The surface covered by this nanobody (VHH) belongs to a bacterial DUF4313 domain-containing protein. It is made of beta strands and neighboring loops, and mixes exposed hydrophobic side chains with polar and charged ones. All structures here are computed, and every effect on binding is a judgment drawn from how a structure prediction model rates the interface, not a measurement.

Target sequence: MKTYDFKGTEVSLNFTSYRNNGALAVEMNTVPDDDSYAVITVNLNSPLQNDTMAFVDENNLPGIGAWLKKHRIAKPLGFIQRSGFCSYELYSFLRHE

Starting nanobody: QVQLVESGGGLVQPGGRLRLSCAASGFTIGIRLMQWYRQSPGTERELVAAIYILSGKTDYGDSVKGRFTISRDNAKTTVYLEMNSLKPEDTATYYCSALRLDDQYWGRGTQVTVSS

In silico complex, binder last:
């Protein structure tokens, strides 16, 4: 199990899917307890080109985009979608078979 | 699996103030966003205020900006809406909402009436 440091907390990532539409969901869990810490992705219920793409919750997790890039977990695609009061950028998550 | 209970509504005169509360219980770990909506009869629900649970970032609708303040308690299970300088057009049922993983949860609402 690969682990990372996120703002001083040791975490691992769980790649799963949202039940309602099968969209990519990425959870951040604490190590070693494996308790849910945060969900990196946001399900905006928009059709996406493939199952490696997801909007990223920069508003709840400031710095998460840079962190994803630093660790080569995901890269921004430059597409932004508004939801409620905020905008979210679409990322492509790197293959993890 | 998440329950939301609003309180603090009531009848108030124009220019008055109220404080609404929304207590979340049940499986609250993973809530990313809590929101206040309002709805008057015959209208669609209007997003009024939002707070991101981890970052504490807040946002407001234009019609309430400067008059309403959303906040949360230290345990991050209760959010508040402080409403000042209330106007008759603020009259509505106010609903609390929480977004957790796949789901959006709603409270049953609390009535706010601004009238002489």
């Amino acid at each position: 199990m690969k682990t990372y440091d996120f703002k001083g907390t040791e975490v691992s990532l769980n790649f799963t899917s949202y039940r309602n539409n099968g969209a990519l969901a990425v959870e951040m869990n604490t190590v070693p307890d494996d308790d849910s810490y945060a969900v990196i992705t946001v399900n905006l219920n928009s059709p996406l080109q493939n199952d490696t793409m997801a909007f990223v919750d920069e508003n709840n997790l400031p710095g998460i985009g840079a962190w994803l890039k630093k660790h080569r977990i995901a890269k921004p695609l430059g597409f932004i979608q508004r939801s409620g009061f905020c905008s979210y950028e679409l990322y492509s998550f790197l293959r993890h078979e | 699996q998440v329950q939301l209970v609003e309180s603090g509504g009531g009848l108030v005169q124009p220019g008055g103030r109220l404080r609404l509360s929304c207590a979340a219980s049940g499986f609250t770990i993973g809530i990313r966003l809590m929101q206040w909506y309002r709805q008057s009869p015959g209208t669609e629900r209007e997003l009024v205020a939002a707070i991101y649970i981890l970052s504490g970032k807040t946002d407001y609708g234009d019609s309430v900006k400067g008059r309403f303040t959303i906040s949360r308690d230290n345990a991050k299970t209760t959010v508040y809406l402080e409403m000042n300088s209330l106007k008759p057009e603020d009259t509505a049922t106010y609903y609390c909402s929480a977004l957790r993983l796949d789901d959006q949860y709603w409270g049953r609402g609390t009535q706010v009436t601004v009238s002489s």

Residues are numbered sequentially along each chain, not by an antibody scheme. In the starting model, the binder's CDR2 lies against the target loop from Asn59 to Pro62, its CDR3 reaches target Tyr18, Arg19 and Val39, and framework Leu47 rests on target Gly84 and Phe85. Each step edits the running best, initially this design, and only improvements are carried forward.

## Step 1: R32K/I53V

Binder Arg32, in CDR1, packs against target Val42, while Ile53, in CDR2, hydrogen-bonds through its backbone to target Asn60. The R32K/I53V variant is predicted to lose much of its affinity. The model cannot place it reliably on the target, so there are no new contacts to examine. Both edits are conservative, and the original contacts do not explain so large a loss.

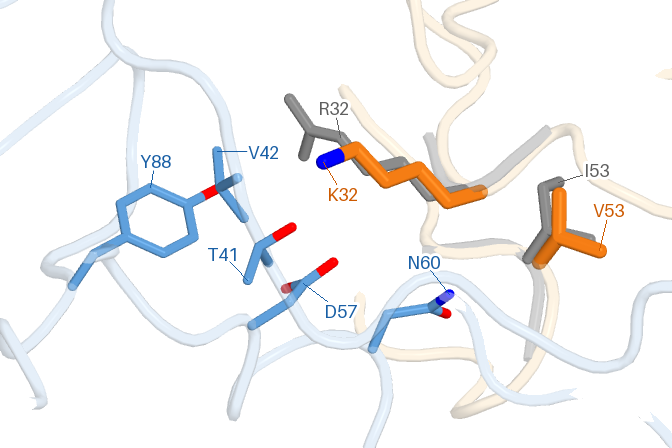
R32K/I53V near target Val42 and Asn60, with old side chains in gray, new ones in orange and target residues in blue. The close-ups each come from a single predicted structure, whose polar contacts are dashed; some don't hold up in repeat predictions, and the text doesn't count them.

## Step 2: Y52I/D102E

Binder Tyr52, in CDR2, lies against target Asn59, Asn60 and Cys86 and hydrogen-bonds to Tyr88. Binder Asp102, in CDR3, packs against target Tyr18 and Arg19, forming a salt bridge with the arginine and a hydrogen bond to its backbone. The computed verdict on Y52I/D102E is strongly destabilizing, with no dependable bound structure. Isoleucine lacks the broad ring face, and glutamate carries its charge farther out; either could spoil the fit.

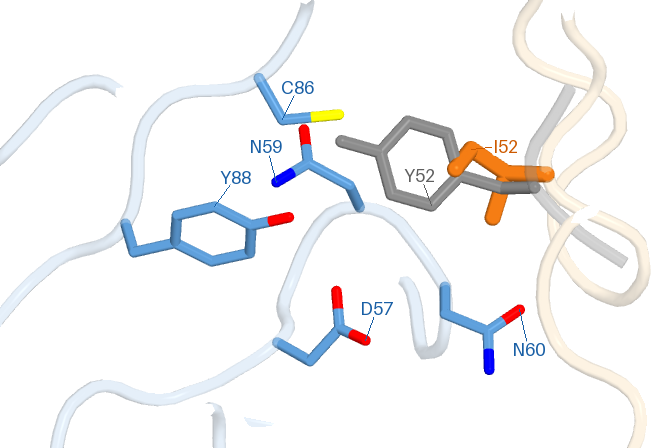
Y52I beside target Asn59, Asn60, Cys86 and Tyr88.

## Step 3: L54D

Binder Leu54, in CDR2, packs against target Asn60 and hydrogen-bonds to it through the backbone. The modelled effect of L54D on binding is highly unfavorable, and the complex becomes uncertain. Target Tyr37 and Leu61 are close by, so the likely problem is the cost of stripping water from a carboxylate in hydrophobic surroundings.

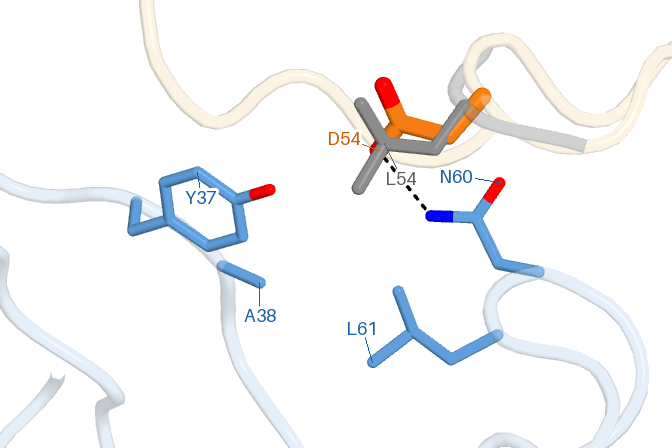
L54D near target Tyr37, Asn60 and Leu61.

## Step 4: Y52L/L101I

Binder Tyr52 spans target Asn59, Asn60, Cys86 and Tyr88, and Leu101, in CDR3, rests on target Val39. The Y52L/L101I variant is expected to bind far more weakly, and yields no trustworthy placement. This is another loss accompanying an aliphatic residue at 52, which hints that the ring matters, although isoleucine's branching at 101 could also contribute.

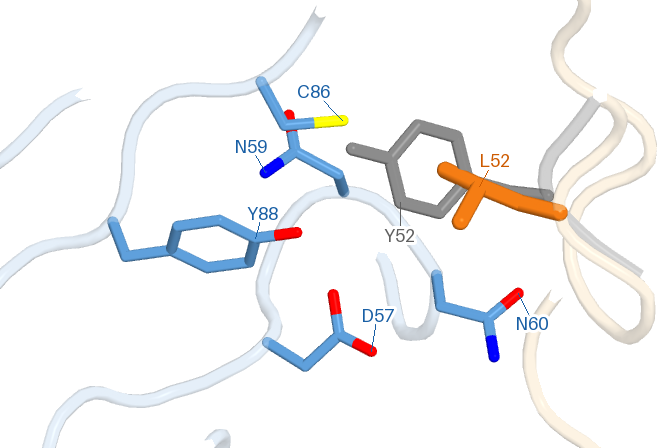
Y52L beside target Asn59, Asn60, Cys86 and Tyr88.

## Step 5: L54Y/D103G

Binder Leu54 contacts target Asn60, and Asp103, in CDR3, forms a salt bridge with target Arg19. The predicted verdict on L54Y/D103G is severely destabilizing, and no clear binding arrangement emerges. Tyrosine may be too bulky at 54, while glycine gives up a charge partner for the arginine and may loosen CDR3. The pairing leaves these causes unresolved.

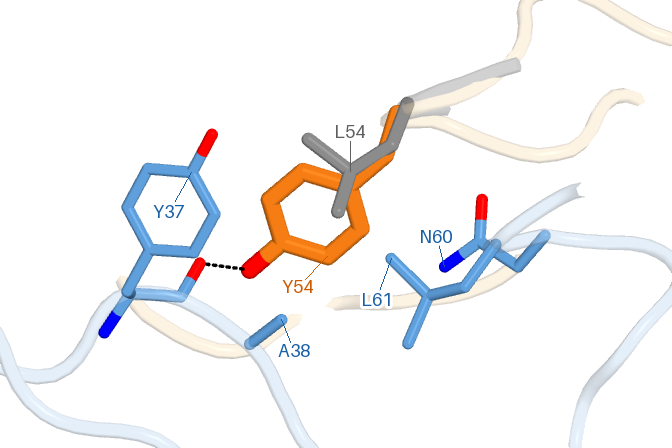
L54Y near target Tyr37, Asn60 and Leu61.

## Step 6: I53L/D102N

Binder Ile53 meets target Asn60 through its backbone, while Asp102 engages both the side chain and backbone of target Arg19. The computed effect of I53L/D102N is very unfavorable, with the nanobody's position left in doubt. Asparagine keeps the size of aspartate but cannot form a salt bridge. That is a plausible cause, though an effect of leucine on CDR2 cannot be excluded.

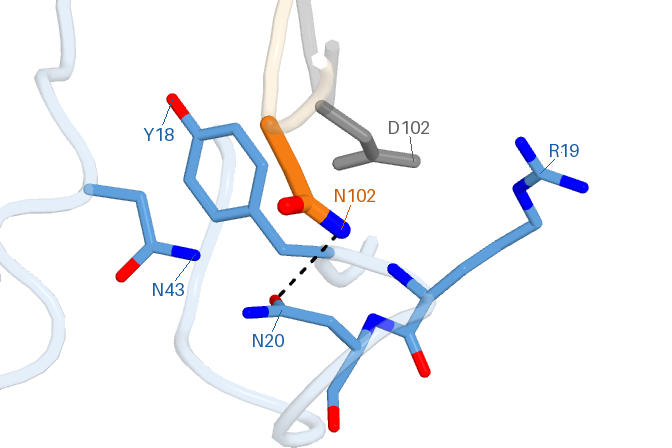
D102N beside target Tyr18, Arg19 and Asn20.

## Step 7: I53P/L101M

Binder Ile53 makes its backbone hydrogen bond to target Asn60, and Leu101 touches only target Val39. The I53P/L101M variant is predicted to gain affinity and becomes the running best.

Pro53 packs against Asn60 in place of the hydrogen bond, and Met101 extends across target Tyr18, Ala25 and Val39. The interface also shifts elsewhere. Binder Leu54 trades its packing on Asn60 for target Tyr37 and Leu61, and binder Arg100 gains a salt bridge with target Glu27. Binder Arg32 leaves target Val42, and Leu47 leaves target Gly84. Proline may hold CDR2 in a shape that seats the nanobody better, while flexible methionine suits the hydrophobic strand surface. This step alone cannot divide the credit.

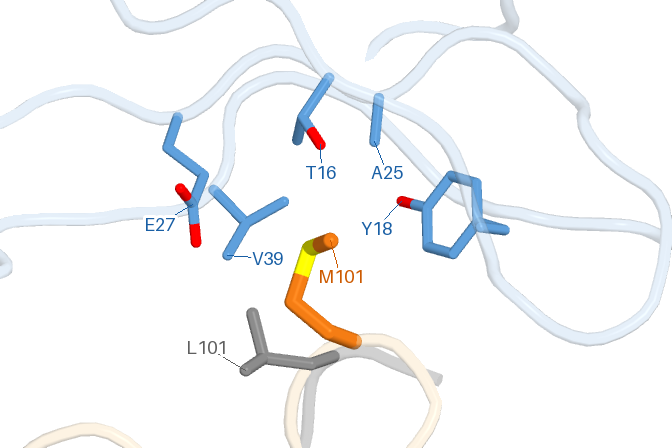
L101M among target Tyr18, Ala25, Glu27 and Val39.

## Step 8: Y52W/L54V

Binder Tyr52 packs against target Asn59, Asn60 and Cys86 and hydrogen-bonds to Tyr88. Binder Leu54 now lies on target Tyr37 and Leu61, with its backbone bonded to Asn60. The modelled verdict on Y52W/L54V is stabilizing, and both edits join the running best.

Trp52 keeps the packing but loses the bond to Tyr88. Val54 retains all of leucine's contacts and also packs against Asn60. The shorter side chain may let CDR2 settle closer while staying hydrophobic, though the larger ring at 52 could also be helping.

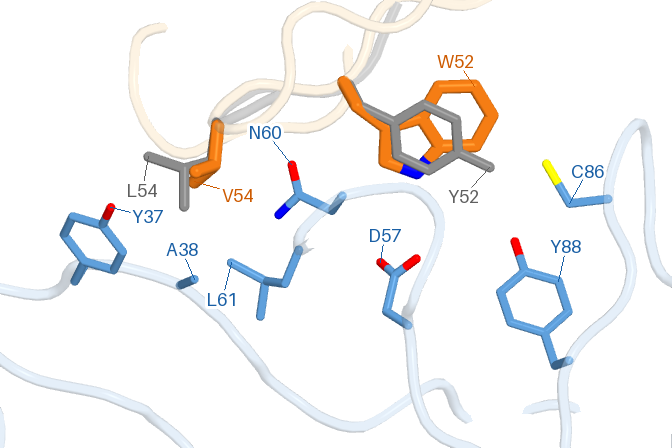
Y52W/L54V among target Tyr37, Asn60, Leu61, Cys86 and Tyr88.

## Step 9: R100E

Binder Arg100, in CDR3, forms a salt bridge with target Glu27, hydrogen-bonds to Ser36 and packs against Val39. The predicted effect of R100E is strongly unfavorable for binding.

Glu100 makes no lasting contact with the target. In CDR2, Trp52 picks up target Asp57, while binder Lys57 stops packing against target Asn59. Reversing the charge probably turns attraction to Glu27 into repulsion, and the shorter side chain also gives up arginine's reach. As a lone edit, it is good evidence for the value of Arg100.

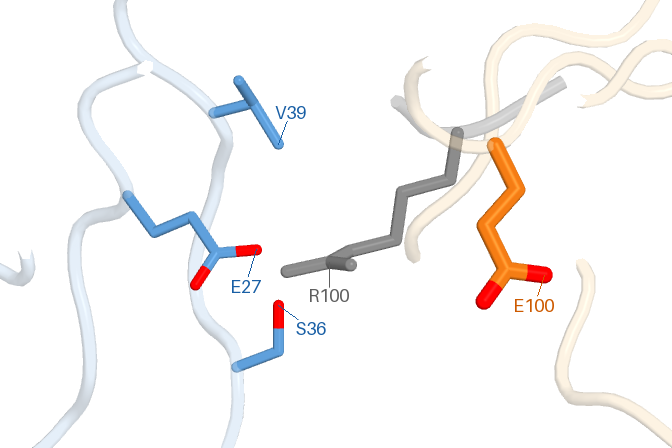
R100E near target Glu27, Ser36 and Val39.

## Step 10: V54F

Binder Val54 sits against target Tyr37, Asn60 and Leu61, its backbone hydrogen-bonded to Asn60. The V54F variant is expected to suffer a large loss of affinity, and the model finds no convincing complex. Phenylalanine is hydrophobic too, so size and shape are the likely trouble. Along with the earlier tyrosine variant, this suggests the site has too little room for an aromatic ring.

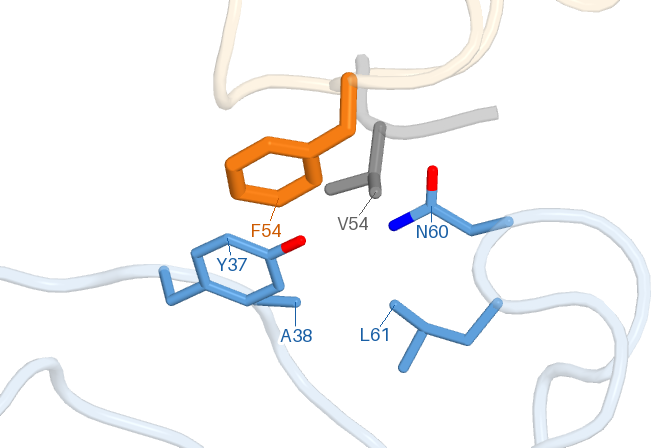
V54F laid onto the earlier design's pose, near target Tyr37, Asn60 and Leu61.

## Step 11: K57S/M101F

Binder Lys57, in CDR2, packs against and hydrogen-bonds to target Asn59, and Met101 covers target Tyr18, Ala25 and Val39. The computed verdict on K57S/M101F is destabilizing.

Ser57 only grazes Asn59. Phe101 keeps methionine's partners and adds target Glu27, so wider contact there does not rescue the pair. Serine may be too short to support the target loop, or the rigid ring may sit poorly beside the glutamate that pairs with binder Arg100.

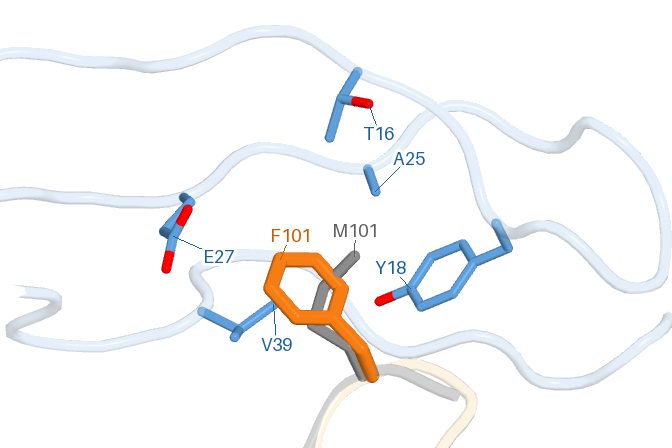
M101F among target Tyr18, Ala25, Glu27 and Val39.

## Step 12: D59F/D102Q

Binder Asp59, in CDR2, lies against target Phe85, and Asp102 holds target Arg19 by a salt bridge and a bond to its backbone. The modelled effect of D59F/D102Q on binding is unfavorable.

Phe59 still packs on Phe85. Gln102 stays against target Tyr18 and Arg19 but loses both polar interactions, and neighboring Met101 shifts from target Ala25 to Glu27. The weakened hold on Arg19 is the most visible explanation, although added bulk at binder position 59 may also cost something.

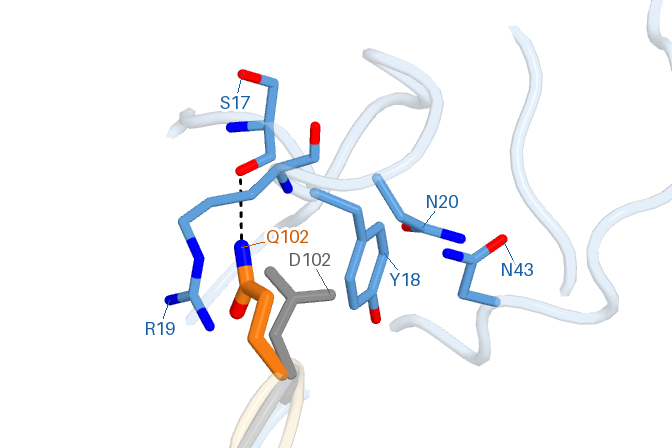
D102Q beside target Tyr18, Arg19 and Asn20.

## Step 13: P53T

Binder Pro53 packs against target Asn60. The P53T variant is predicted to lose a great deal of affinity.

Thr53 restores the backbone hydrogen bond to Asn60, and starting contacts return: binder Ile29 with target Ser36, and Arg32 with target Val42. Meanwhile, binder Arg100 loses its bonds to target Glu27 and Ser36, and Lys57 its packing on target Asn59. The nanobody appears to slip back toward its original seating. This suggests that proline matters by shaping CDR2, with consequences as far away as CDR3.

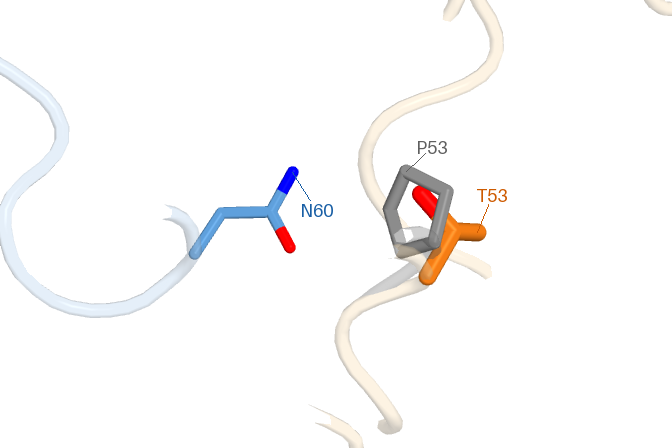
P53T beside target Asn60.

## Step 14: W52T/D102N

Binder Trp52 covers target Asn59, Asn60 and Cys86, while Asp102 pairs with target Arg19. The predicted verdict on W52T/D102N is heavily destabilizing.

Thr52 reaches only Asn60. Asn102 still packs against target Tyr18 and Arg19 and hydrogen-bonds to the arginine, but the salt bridge is gone. Both the smaller covered surface and the missing charge probably contribute, in proportions this pair cannot reveal.

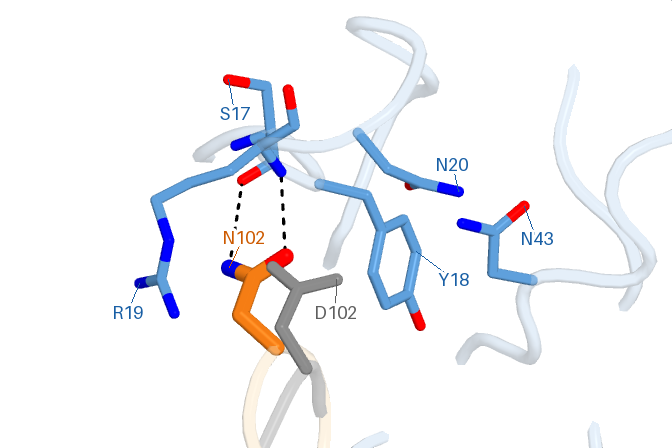
D102N near target Tyr18, Arg19 and Asn20.

## Step 15: W52Y

Binder Trp52 lies on target Asn59, Asn60 and Cys86. The computed effect of W52Y is about neutral for binding, so the running best keeps tryptophan.

Tyr52 covers the same residues and regains its hydrogen bond to target Tyr88, while binder Lys57 loses its bond to target Asn59. Either aromatic side chain seems adequate. Because this undoes half of step 8 at no clear cost, L54V was probably the main source of that gain.

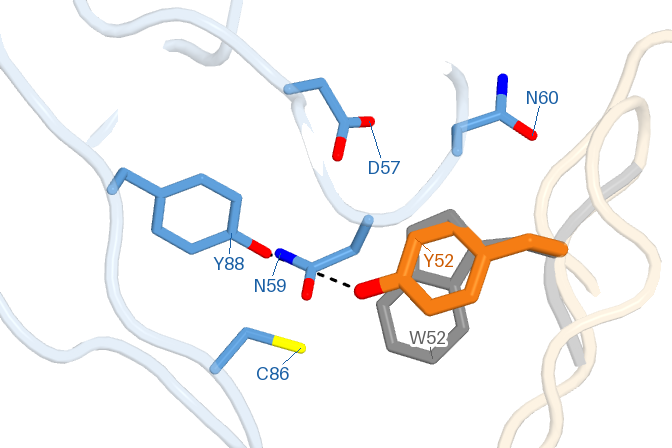
W52Y beside target Asn59, Asn60, Cys86 and Tyr88.

## Step 16: K57R/M101L

Binder Lys57 packs against and hydrogen-bonds to target Asn59, and Met101 rests on target Tyr18, Ala25 and Val39. The K57R/M101L variant is expected to keep roughly the affinity of the running best, and is not carried forward.

Arg57 reproduces lysine's contacts. Leu101 keeps Tyr18 and Val39 and exchanges Ala25 for target Glu27. Both positions seem to accept a similar side chain. Unless the edits offset each other, the tolerated return to leucine also points to proline as the main contributor in step 7.

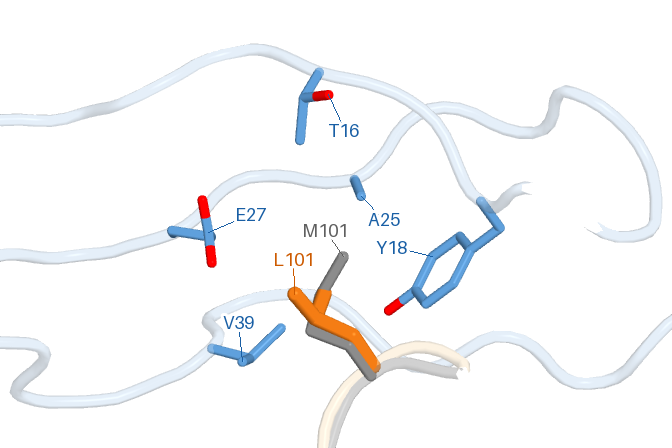
M101L among target Tyr18, Ala25, Glu27 and Val39.

## Step 17: P53R/V54F

Binder Pro53 and Val54 both contact target Asn60, and the valine also touches target Tyr37 and Leu61. The modelled verdict on P53R/V54F is sharply destabilizing, with no reliable docking. V54F alone already has a comparable effect, so little can be learned about arginine except that it does not compensate.

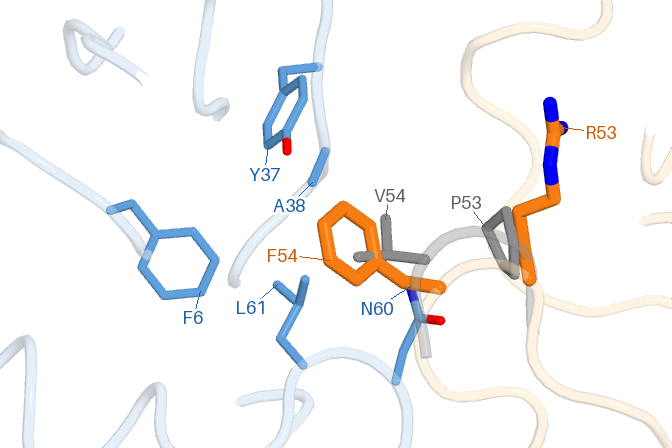
P53R/V54F near target Tyr37, Asn60 and Leu61.

## Step 18: D59G

Binder Asp59 packs against target Phe85. The predicted effect of D59G is favorable for binding, and the variant becomes the running best.

Gly59 hardly reaches Phe85, but binder Trp52 now packs against that ring. Binder Lys57 loses its hydrogen bond to target Asn59 while still lying against it. Removing the aspartate probably clears a charge from a hydrophobic surface and leaves room for the aromatic rings to meet. A need for space would also fit the loss seen with the D59F pair.

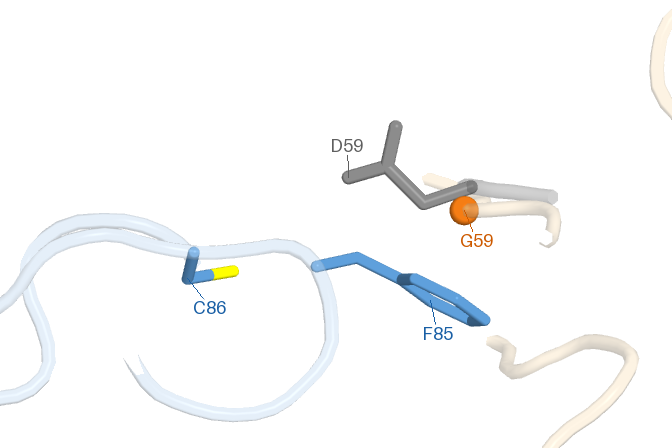
D59G near target Phe85 and Cys86.

## What the target wants

The best design overall carries Y52W/I53P/L54V/D59G/L101M. It is predicted to bind far better than the start, and its modelled interface is confident.

Final nanobody: QVQLVESGGGLVQPGGRLRLSCAASGFTIGIRLMQWYRQSPGTERELVAAIWPVSGKTGYGDSVKGRFTISRDNAKTTVYLEMNSLKPEDTATYYCSALRMDDQYWGRGTQVTVSS

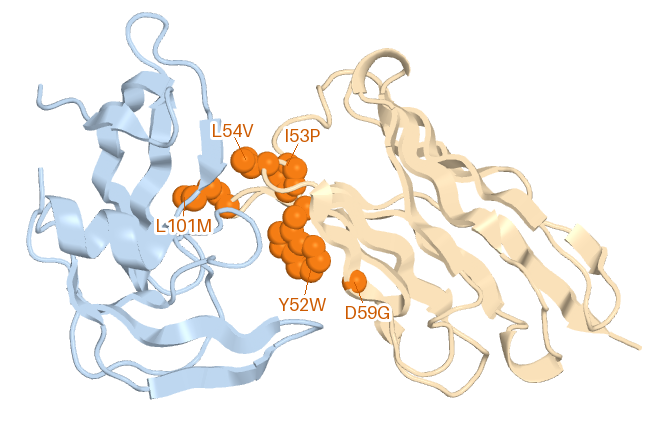
The whole final complex, with the target in pale blue, the binder in pale orange and side chains that differ from the start as orange spheres.

In CDR2, the predictions favor a well-shaped turn against target Asn59 through Pro62. They prefer proline at binder position 53 and a compact hydrophobic residue at 54, with valine best among those tried against target Tyr37 and Leu61. Position 52 suits tryptophan or tyrosine, and glycine at 59 appears to let tryptophan reach target Phe85. Lysine or arginine serves at 57. Binder Ser55 hydrogen-bonds to target Asn59 and Asn60, and Leu47 and Ala50 pack against Phe85, but none of them is tested.

In CDR3, the predictions favor complementary charges around a hydrophobic contact: binder Arg100 for target Glu27, methionine or leucine at 101 over target Tyr18 and Val39, and aspartates at 102 and 103 for target Arg19. Support for those aspartates comes only from paired edits.

The clearest predicted penalties come from aspartate or phenylalanine at binder position 54, threonine in place of Pro53, and charge reversal at 100. Nonaromatic residues at 52 and replacements for Asp102 or Asp103 also look best avoided, since every variant carrying one is predicted to bind more weakly.